The target is a lipoyl-binding domain-containing protein from Bacillaceae. The site spans strands and adjoining loops, where acidic side chains lie among aromatic ones. The binder is an antibody Fv with a heavy chain (HC) and a light chain (LC).

Target sequence: MLAEQVISPCHGEVKEVFVHNGDYIYEWETLFVIKGEETEAEVSIGISGNVKKLYIKKGDRVAPKMVLATLEDDMVISGSD

Starting design: VH: QVQLVQSGAEVKKPGSSVKVSCKASGGRFRLFTISWVRQAPGQGLEWMGWISSIRGKTNYAQKFQGRVIITADESSNTAYMELNSLKSEDTAVYYCAKVAGLDYSPSTGDANLQLAIWGQGTMVTVSS VL: DIVLTQTPLSLPVSLGDQASISCRSSQSLLNLFGDNYLHWYLQKPGQSPKLLIYKASNRASGVPDRFSGSGSGTDFTLKISRVEAEDLGVYFCSQGLHGGTITFGAGTKLELK

The predicted pose of the binder on its target:
């Protein structure tokens, strides 16, 4: 229920997917690369946790704000020193 | 969580070189973009360059072009910044920082460069 | 060349005051996706800078809600609704859009009166 969503920033094609369902990810880790006409975007999110569900694969077309994955947040506070 | 741990302080003579290391733990280092920023004593922040292993690309600030070499070693999860031909004005704390994501435009070269995670800094003192 | 102009450079406050810091860019920081690539960092004495606000208005994880960022294009503001002792230090704005480069403002020192 309290899943965080990873959304696409742009129109494009999924060039790379670096994660799978159940993988642990760190805050700001690159999860996907989206290739658009004039840009490539490295998609990340500022939380850590496990990938709850992955909705895309390499080659899929995406649009802005499209949900690419959901995460189960592990409540880790960013800003460690 | 991702952590960046830098090499220790160095004292150098003018005309020499320094190579500062930045070891990452957590995450997938080969996917990181690492930026280097310095801060002279009592001064503001000055960007030096970044490296993206996934893109096979480096980008250097014009001021440091030709003097700085930024590299990464995936086998040790370590990025390096080498600054050559040191002068006294190169005395500074040198930071590495992980970029959160790199939204890159090949046509313009524009990119998002938010520095989400910082190393502890490495003091480099250049004195005669 | 992007120039970021922060005002003020020094901001003396009493604890509990509202504080406001301005950052103005010589060029628009609005990207093709509608995001403003203007970021705020706090550097406490003797520490590394820490990301405070990214993309103009988003608080980084662990940043208290008394911090807010606003603005678009060329004019940006960081506000602290009630200054606490832990908020003291130097605030830098940065741009990371144009030419794949990073530019920092000169910094604003938040200090006690």
């Amino acid at each position: 229920m309290l899943a965080e969503q990873v959304i696409s920033p742009c129109h494009g094609e999924v060039k790379e997917v670096f994660v799978h369902n159940g993988d642990y990810i760190y805050e700001w880790e690159t999860l996907f690369v989206i290739k658009g006409e004039e840009t490539e975007a490295e998609v990340s999110i500022g939380i850590s946790g496990n990938v709850k569900k992955l909705y895309i694969k390499k080659g899929d077309r995406v649009a802005p704000k499209m949900v690419l994955a959901t995460l189960e947040d592990d409540m880790v506070i960013s800003g460690s020193d | 969580q991702v952590q960046l741990v830098q090499s220790g302080a160095e004292v150098k003579k003018p005309g020499s070189s320094v190579k500062v290391s930045c070891k990452a733990s957590g995450g997938r280092f080969r996917l990181f973009t690492i930026s280097w920023v310095r801060q002279a004593p009592g001064q503001g922040l000055e960007w030096m360059g970044w490296i993206s292993s996934i893109r096979g690309k480096t980008n250097y600030a014009q001021k440091f072009q030709g003097r700085v070499i930024i590299t990464a070693d995936e086998s040790s999860n370590t990025a390096y910044m080498e600054l050559n031909s040191l002068k006294s004005e190169d005395t500074a704390v040198y930071y590495c920082a992980k970029v959160a994501g790199l939204d890159y435009s090949p046509s313009t070269g524009d990119a998002n460069l938010q520095l989400a995670i910082w190393g502890q800094g490495t003091m480099v003192t250049v004195s005669s | 060349d992007i120039v970021l102009t922060q005002t003020p450079l020094s901001l003396p406050v009493s604890l509990g005051d509202q504080a406001s810091i301005s950052c103005r860019s010589s060029q628009s920081l609005l990207n093709l996706f509608g995001d403003n690539y203007l970021h705020w960092y706090l550097q406490k004495p003797g520490q590394s800078p820490k990301l405070l606000i990214y993309k103009a208005s988003n608080r980084a994880s662990g940043v208290p809600d008394r911090f807010s960022g606003s603005g678009s294009g060329t004019d940006f503001t960081l506000k602290i609704s009630r200054v606490e002792a832990e908020d003291l230090g130097v605030y830098f704005c940065s741009q990371g859009l144009h030419g794949g480069t990073i530019t920092f403002g000169a910094g604003t020192k938040l200090e006690l009166k």

Numbering is sequential along each chain. Binder residues carry HC or LC, and unprefixed residues belong to the target. At the start, CDR-H1 meets F18 and E29, CDR-H2 meets E40 and E42, CDR-H3 reaches W28 and the stretch from E38 to E42, and CDR-L1 lies against C10 and T39. All structures and binding outcomes are computed, not measured. Each trial modifies the best design so far, called the working design.

## Trial 1

HC L31Y/T33R alters CDR-H1, where HC L31 packs on F18 and HC T33 grazes E42. Given these swaps, the binder will likely bind the target worse. The variant has no reliable modelled pose. Both side chains grow, so crowding is possible, but neither can be singled out.

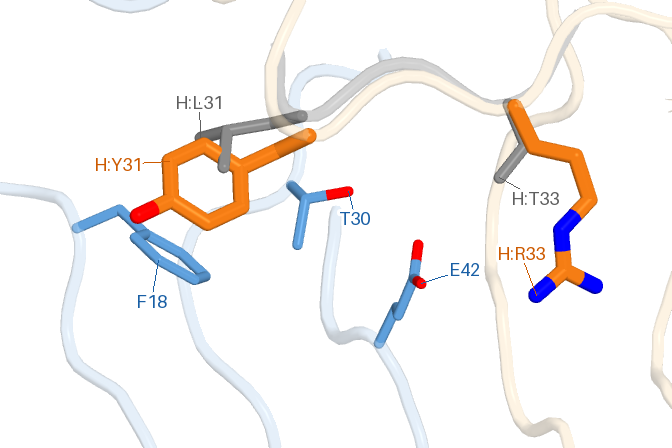
HC L31Y/T33R is overlaid on the earlier pose near F18, T30 and E42, with old side chains gray, new ones orange and target residues blue. Here and below, any dashes link polar atoms that lie close in one sampled model; some don't hold up in repeat predictions, and the text doesn't count them.

## Trial 2

In HC I54L/D103I, HC I54 of CDR-H2 lightly touches F18, V33 and E42, and HC D103 of CDR-H3 packs on A41. Predicted binding strength is far higher than for the starting design, and both swaps are kept. HC L54 packs on E42, HC I103 retains A41, and HC L31 gains T30. Removing a carboxylate near an acidic strand may relieve repulsion, while leucine may fit better against E42.

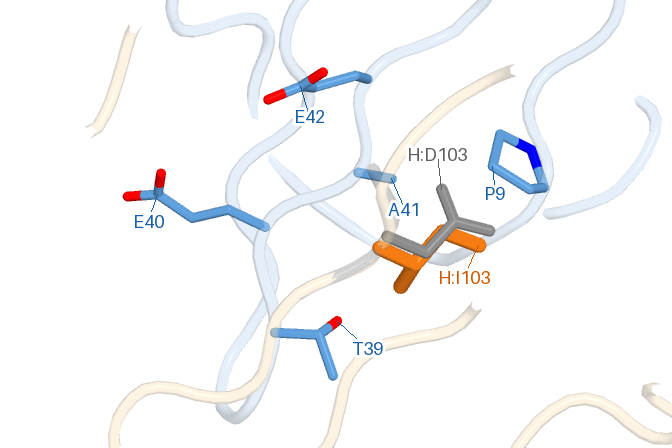
HC D103I is shown with P9, T39, E40, A41 and E42.

## Trial 3

HC T33Y/R55Q replaces HC T33, at the edge of E42, and HC R55 of CDR-H2, which forms salt bridges with E40 and E42. Set against the working design, the variant's predicted binding is far inferior. No dependable pose emerges. Glutamine cannot supply arginine's charge pairing, and tyrosine may be too large for its position.

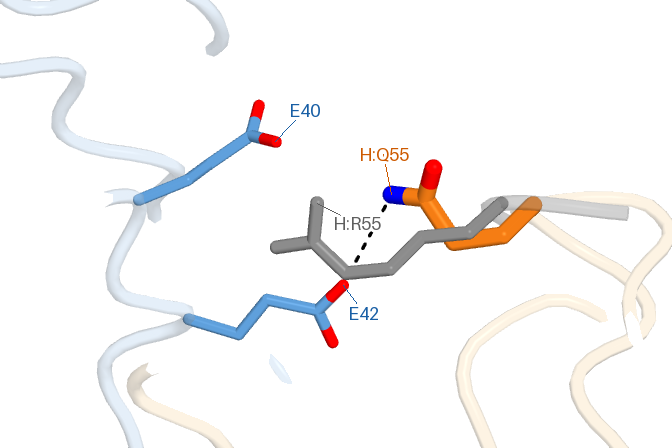
HC R55Q is shown with E40 and E42.

## Trial 4

HC L54V/A116M changes HC L54, which rests on E42, and HC A116 of CDR-H3, which rests on W28. In comparison to the working design, the variant shows a predicted loss of affinity. HC V54 packs on F18 instead of E42. HC M116 keeps W28, but LC Y54 loses it, and HC R28 stops packing on F18. Valine may be too short to reach E42, and methionine may displace a neighbor from W28.

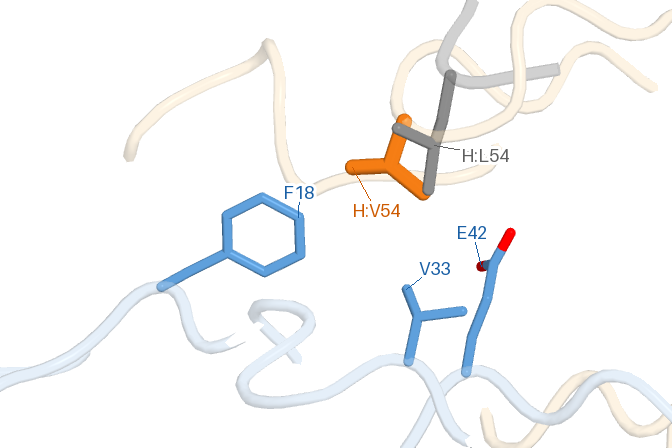
HC L54V is shown with F18, V33 and E42.

## Trial 5

In HC G27Y/A100H, HC G27 of CDR-H1 skirts Y26 and E29, and HC A100 of CDR-H3 packs on W28. With these swaps, the binder will likely bind far worse. The model cannot place it with confidence. Each swap puts a ring where there was little or no side chain, which may obstruct the approach to the loop carrying W28.

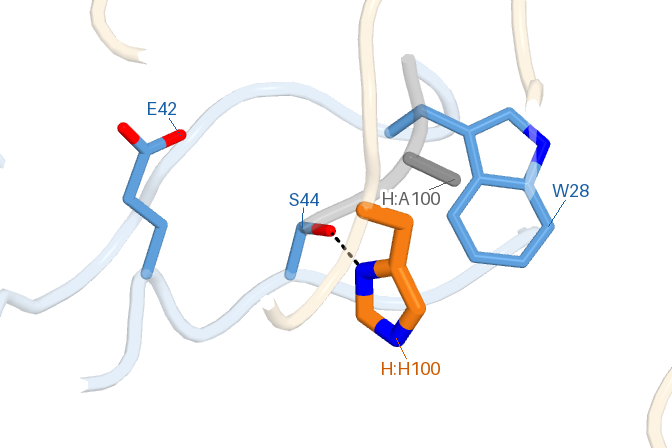
HC A100H is shown with W28, E42 and S44.

## Trial 6

HC A116F is combined with LC F33G. HC A116 contacts W28, and LC F33 of CDR-L1 contacts C10. Modelled binding strength seems lower than for the working design. HC F116 packs on E27 and W28, and LC S61 gains a hydrogen bond to E27, but HC I117 loses W28 and LC G33 has no lasting contact. The additions may not offset removing the ring from C10.

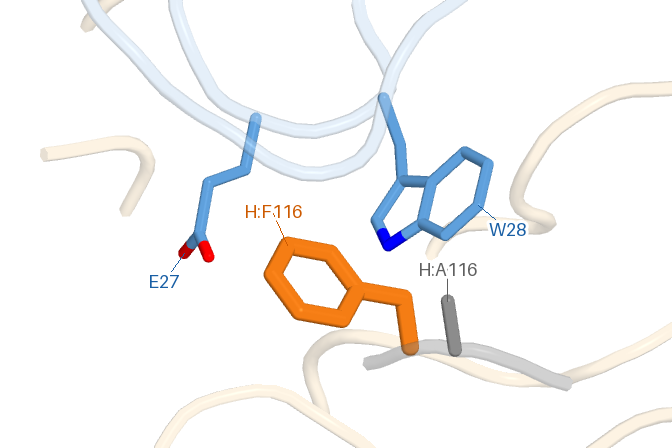
HC A116F is shown with E27 and W28.

## Trial 7

HC L102D is combined with LC F33L. HC L102 of CDR-H3 packs on E42 and shares a backbone hydrogen bond with it, while LC F33 lies on C10. Against the working design, computed binding is inferior. HC D102 only brushes P9, A41 and E42, and HC I103 loses A41, although LC L33 packs on P9 and C10. A carboxylate beside E42 plausibly pushes the loop off the strand.

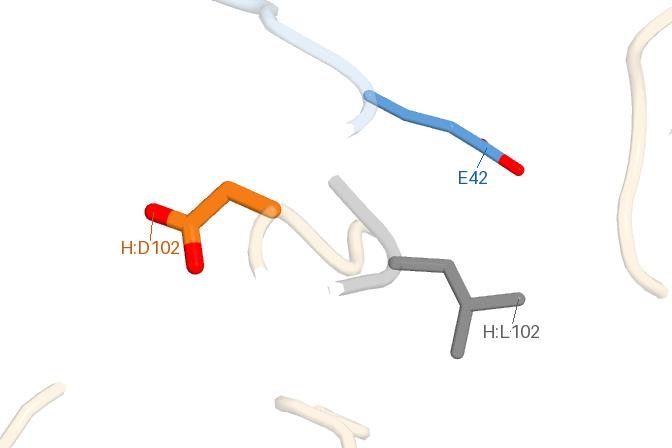
HC L102D is shown with E42.

## Trial 8

HC T33S/A100G trims HC T33, which grazes E42, and HC A100, which packs on W28. Relative to the working design, the variant shows a large predicted gain in affinity, and both swaps are carried forward. HC S33 still grazes E42, and HC G100 has only slight contact with W28. HC Q114 now packs on W28, while HC I103 leaves A41 and lies on P9 and T39. Less bulk may let CDR-H3 settle around the tryptophan, though the swaps' contributions are not separable.

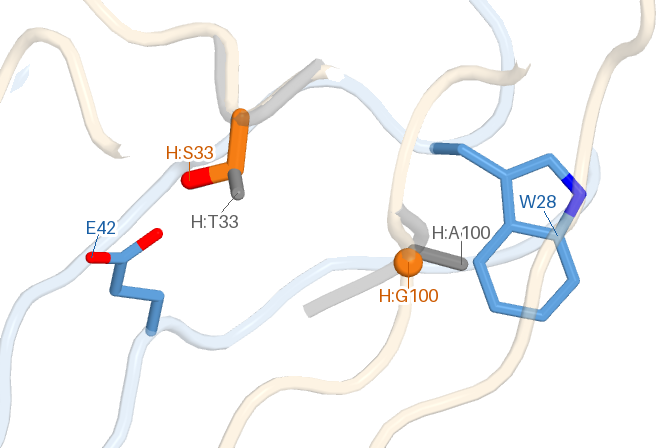
HC T33S/A100G is shown with W28 and E42.

## Trial 9

HC I103S is combined with LC L97A. HC I103 packs on P9 and T39, whereas LC L97 of CDR-L3 has no persistent target contact. If given this pair, the binder will likely bind far worse. HC S103 merely brushes E40 and A41, LC A97 stays out of contact, and HC R28 loses its hydrogen bond to the T30 backbone. Lost nonpolar packing is the simplest explanation, although an indirect LC effect remains possible.

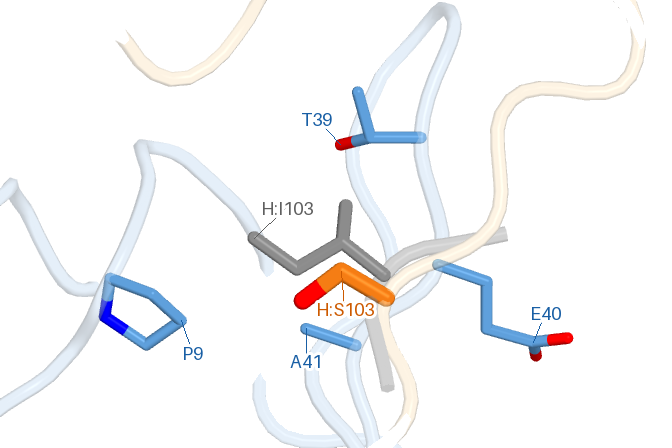
HC I103S is shown with P9, T39, E40 and A41.

## Trial 10

HC L54I/T58I alters CDR-H2, where HC L54 packs on E42 and HC T58 makes no regular target contact. Predicted binding strength is far lower than for the working design. HC I54 packs on F18, T30 and E42, and HC I58 stays clear of the target. The hydrogen bond to T30 from HC R28 gives way to one from the HC L31 backbone. Isoleucine's branching near the backbone may disturb CDR-H1 despite its wider contacts.

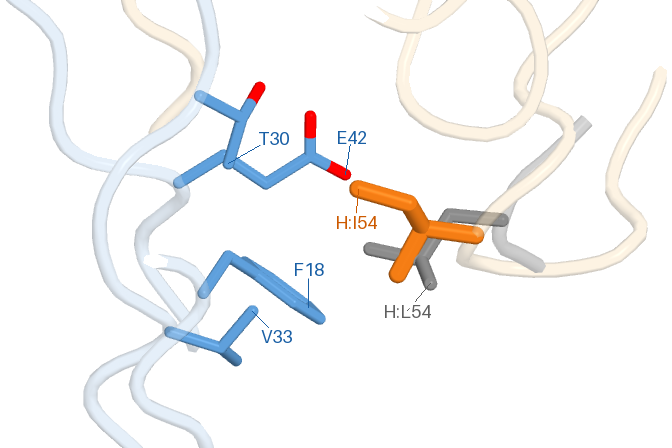
HC L54I is shown with F18, T30, V33 and E42.

## Trial 11

HC L54I is now combined with LC F33L. HC L54 rests on E42, and LC F33 covers P9, C10 and H11. Set against the working design, the variant's modelled binding is inferior. HC I54 again reaches F18, T30 and E42, while LC L33 keeps only C10. The smaller LC side chain may cover this loop less well. Leucine also appears preferable at HC position 54, though it is never tested alone.

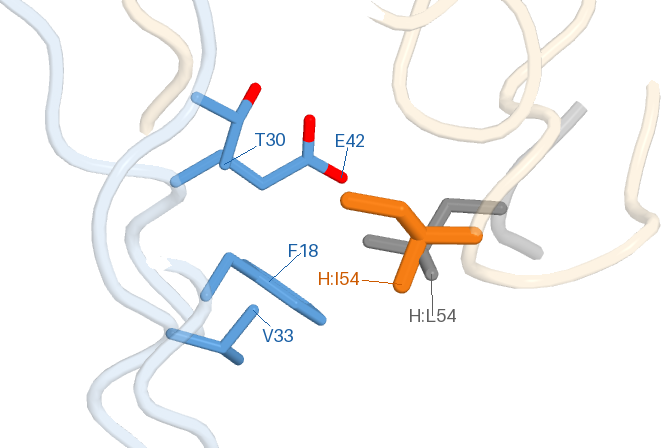
HC L54I is shown among F18, T30, V33 and E42.

## Trial 12

In HC R28N/P106A, HC R28 of CDR-H1 hydrogen bonds to the F18 and T30 backbones, packs on F18 and E29, and forms a salt bridge with E29. HC P106 of CDR-H3 skims E38 and T39. In comparison to the working design, the variant shows a large predicted loss of affinity. HC N28 makes only a hydrogen bond from its backbone to E29. HC A106 gains a backbone bond with E38, but HC I103 loses T39. Asparagine probably lacks the reach and charge needed, and removing proline may loosen CDR-H3.

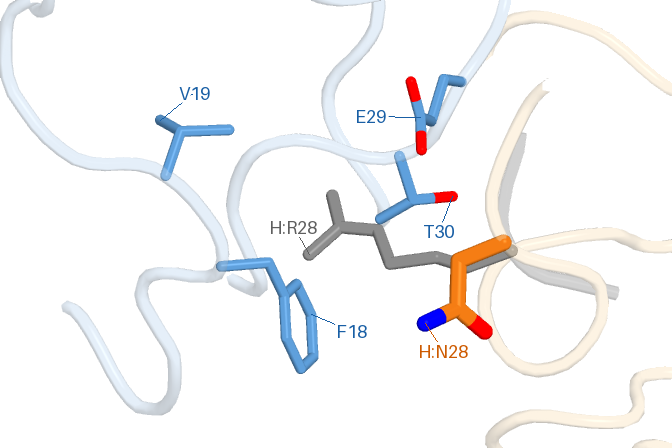
HC R28N is shown with F18, V19, E29 and T30.

## Trial 13

HC R55S/G101N replaces HC R55, which pairs with E40 and E42, and HC G101 of CDR-H3, which lightly touches W28, E42 and S44. With these swaps, the binder will likely bind far worse. HC S55 loses steady contact, and HC L54 leaves E42. HC N101 hydrogen bonds to the S44 backbone, and HC S33 and HC S52 bond to E42. These neutral bonds apparently cannot replace the salt bridges.

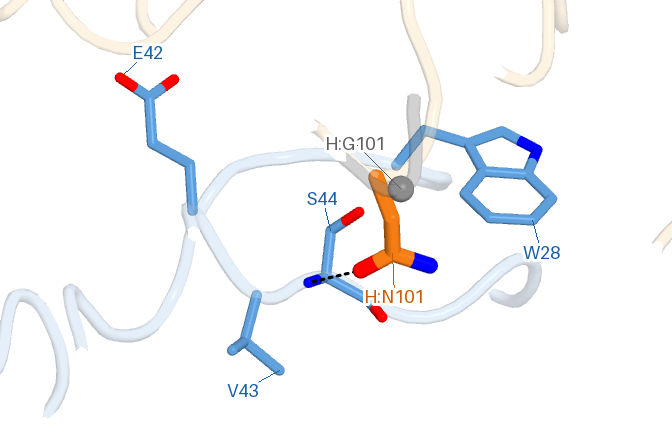
HC G101N is shown with W28, E42, V43 and S44.

## Trial 14

HC R28K/Y104R changes HC R28, which engages F18, E29 and T30, and HC Y104 of CDR-H3, whose backbone bonds with that of E40. Computed binding strength is far lower than for the working design. HC R104 preserves the backbone bond, but HC K28 retains only the hydrogen bond to the F18 backbone. Charge alone seems insufficient, since lysine lacks the flat guanidinium group that lets arginine bond in several directions.

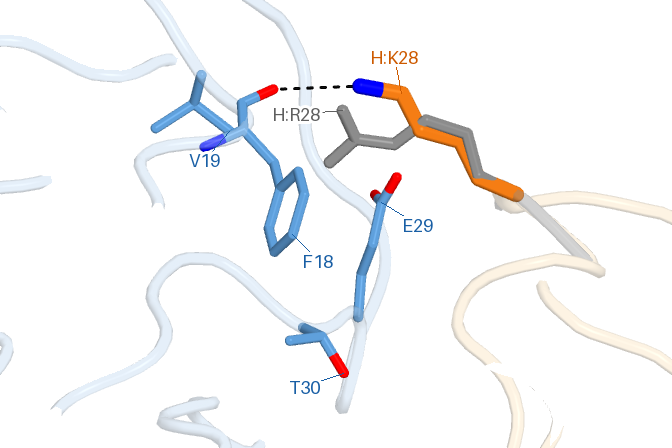
HC R28K is shown with F18, V19, E29 and T30.

## Trial 15

In HC S53L/S105D, HC S53 of CDR-H2 has no stable target contact, and HC S105 of CDR-H3 grazes E38. Against the working design, predicted binding is superior, and both swaps are kept. HC L53 remains off the target, and HC D105 only brushes E38 and T39. The contacts do not explain the gain.

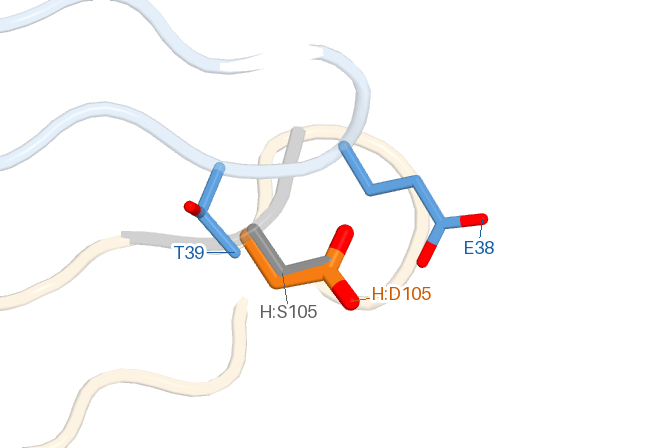
HC S105D is shown with E38 and T39.

## Trial 16

HC R28K/G100L replaces HC R28, which bonds to F18, E29 and T30, and HC G100, which skims W28 and S44. Relative to the working design, the variant shows a large modelled loss of affinity. HC K28 again keeps only the F18 backbone bond. HC L100 packs on W28, but HC Q114 loses it, and LC F33 loses P9 and H11. Leucine may wedge the interface apart, compounding the loss of arginine.

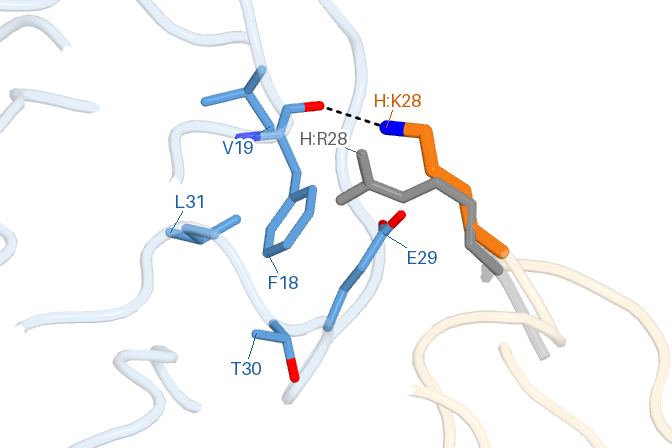
HC R28K is shown with F18, V19, E29, T30 and L31.

## Trial 17

In HC S33N/G101D, HC S33 grazes E42, and the HC G101 backbone hydrogen bonds to S44. Given these swaps, the binder will likely bind about as well as before, and the working design is unchanged. HC N33 adds a hydrogen bond to E42, HC D101 keeps the backbone bond, and LC L51 loses W28. Both positions may tolerate modest polar side chains, or opposing effects may cancel.

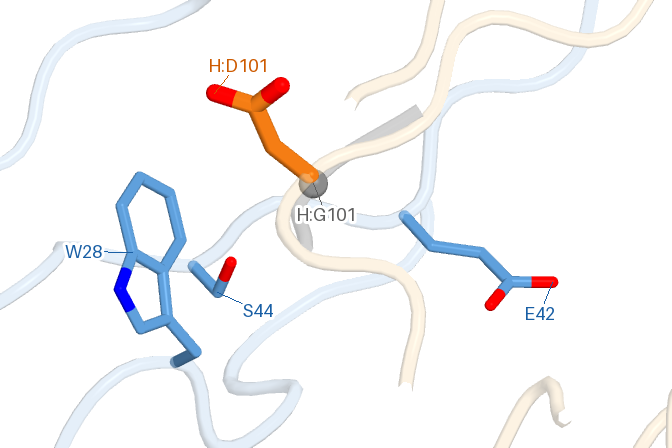
HC G101D is shown with W28, E42 and S44.

## Trial 18

HC G100D/L102I changes HC G100, beside W28 and S44, and HC L102, which packs on E42 and bonds with its backbone. Predicted binding strength is far lower than for the working design. HC I102 preserves both interactions, and HC D100 packs on W28. However, HC G101 loses its bond to S44, HC I117 loses W28, and LC F33 loses P9. A side chain at HC position 100 may again displace the loop, here with unfavorable charge added.

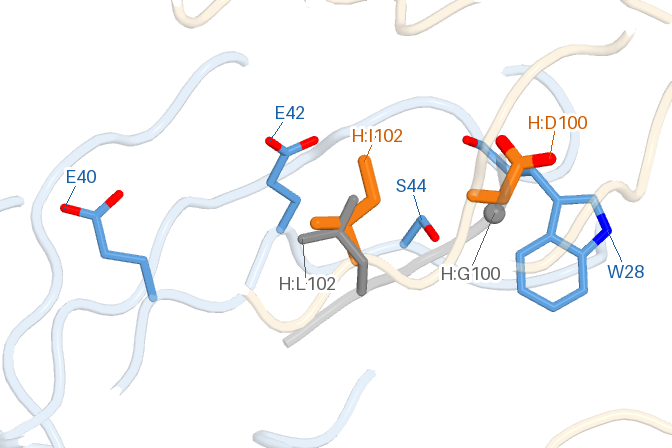
HC G100D/L102I is shown with W28, E40, E42 and S44.

## Final design and target preferences

The best design comes from trial 15 and carries HC T33S/S53L/I54L/A100G/D103I/S105D, with the LC unchanged. It is predicted to bind far better than the start, through a confidently modelled interface.

Final design: VH: QVQLVQSGAEVKKPGSSVKVSCKASGGRFRLFSISWVRQAPGQGLEWMGWISLLRGKTNYAQKFQGRVIITADESSNTAYMELNSLKSEDTAVYYCAKVGGLIYDPSTGDANLQLAIWGQGTMVTVSS VL: DIVLTQTPLSLPVSLGDQASISCRSSQSLLNLFGDNYLHWYLQKPGQSPKLLIYKASNRASGVPDRFSGSGSGTDFTLKISRVEAEDLGVYFCSQGLHGGTITFGAGTKLELK

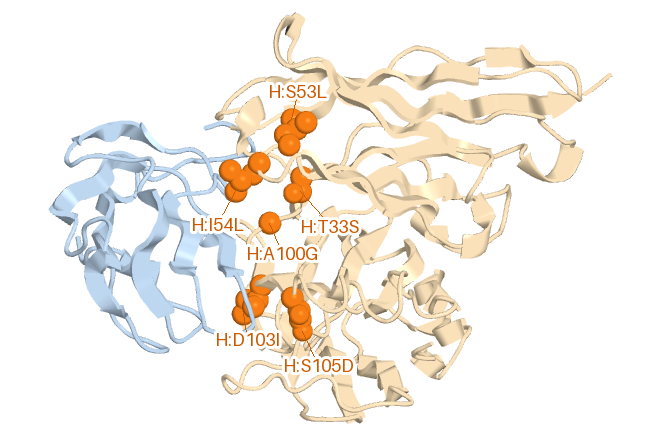
The final complex is shown with the target pale blue, the binder pale orange and side chains that differ from the start as orange spheres.

Because every trial combines swaps, preferences at single positions are inferences. The predictions favor arginine at HC R28, for E29 and the F18 and T30 backbones, and at HC R55, for E40 and E42. They favor nonpolar packing by HC L54 and HC L102 on E42, HC I103 on P9 and T39, and LC F33 on P9, C10, H11 and P64. Backbone hydrogen bonds from HC G101, HC L102 and HC Y104 hold CDR-H3 along S44, E42 and E40.

W28 appears best served by glycine at HC position 100 and alanine at HC position 116, leaving room for HC Q114, HC I117, LC L51 and LC Y54 to surround it. HC position 33 seems to suit a small polar residue.

The predictions disfavor replacing either arginine, adding bulk at HC positions 33, 100 or 116, putting valine or isoleucine at HC position 54, and shrinking LC F33. Acidic side chains appear unsuitable at HC positions 100, 102 and 103, though they are tolerated at HC positions 101 and 105.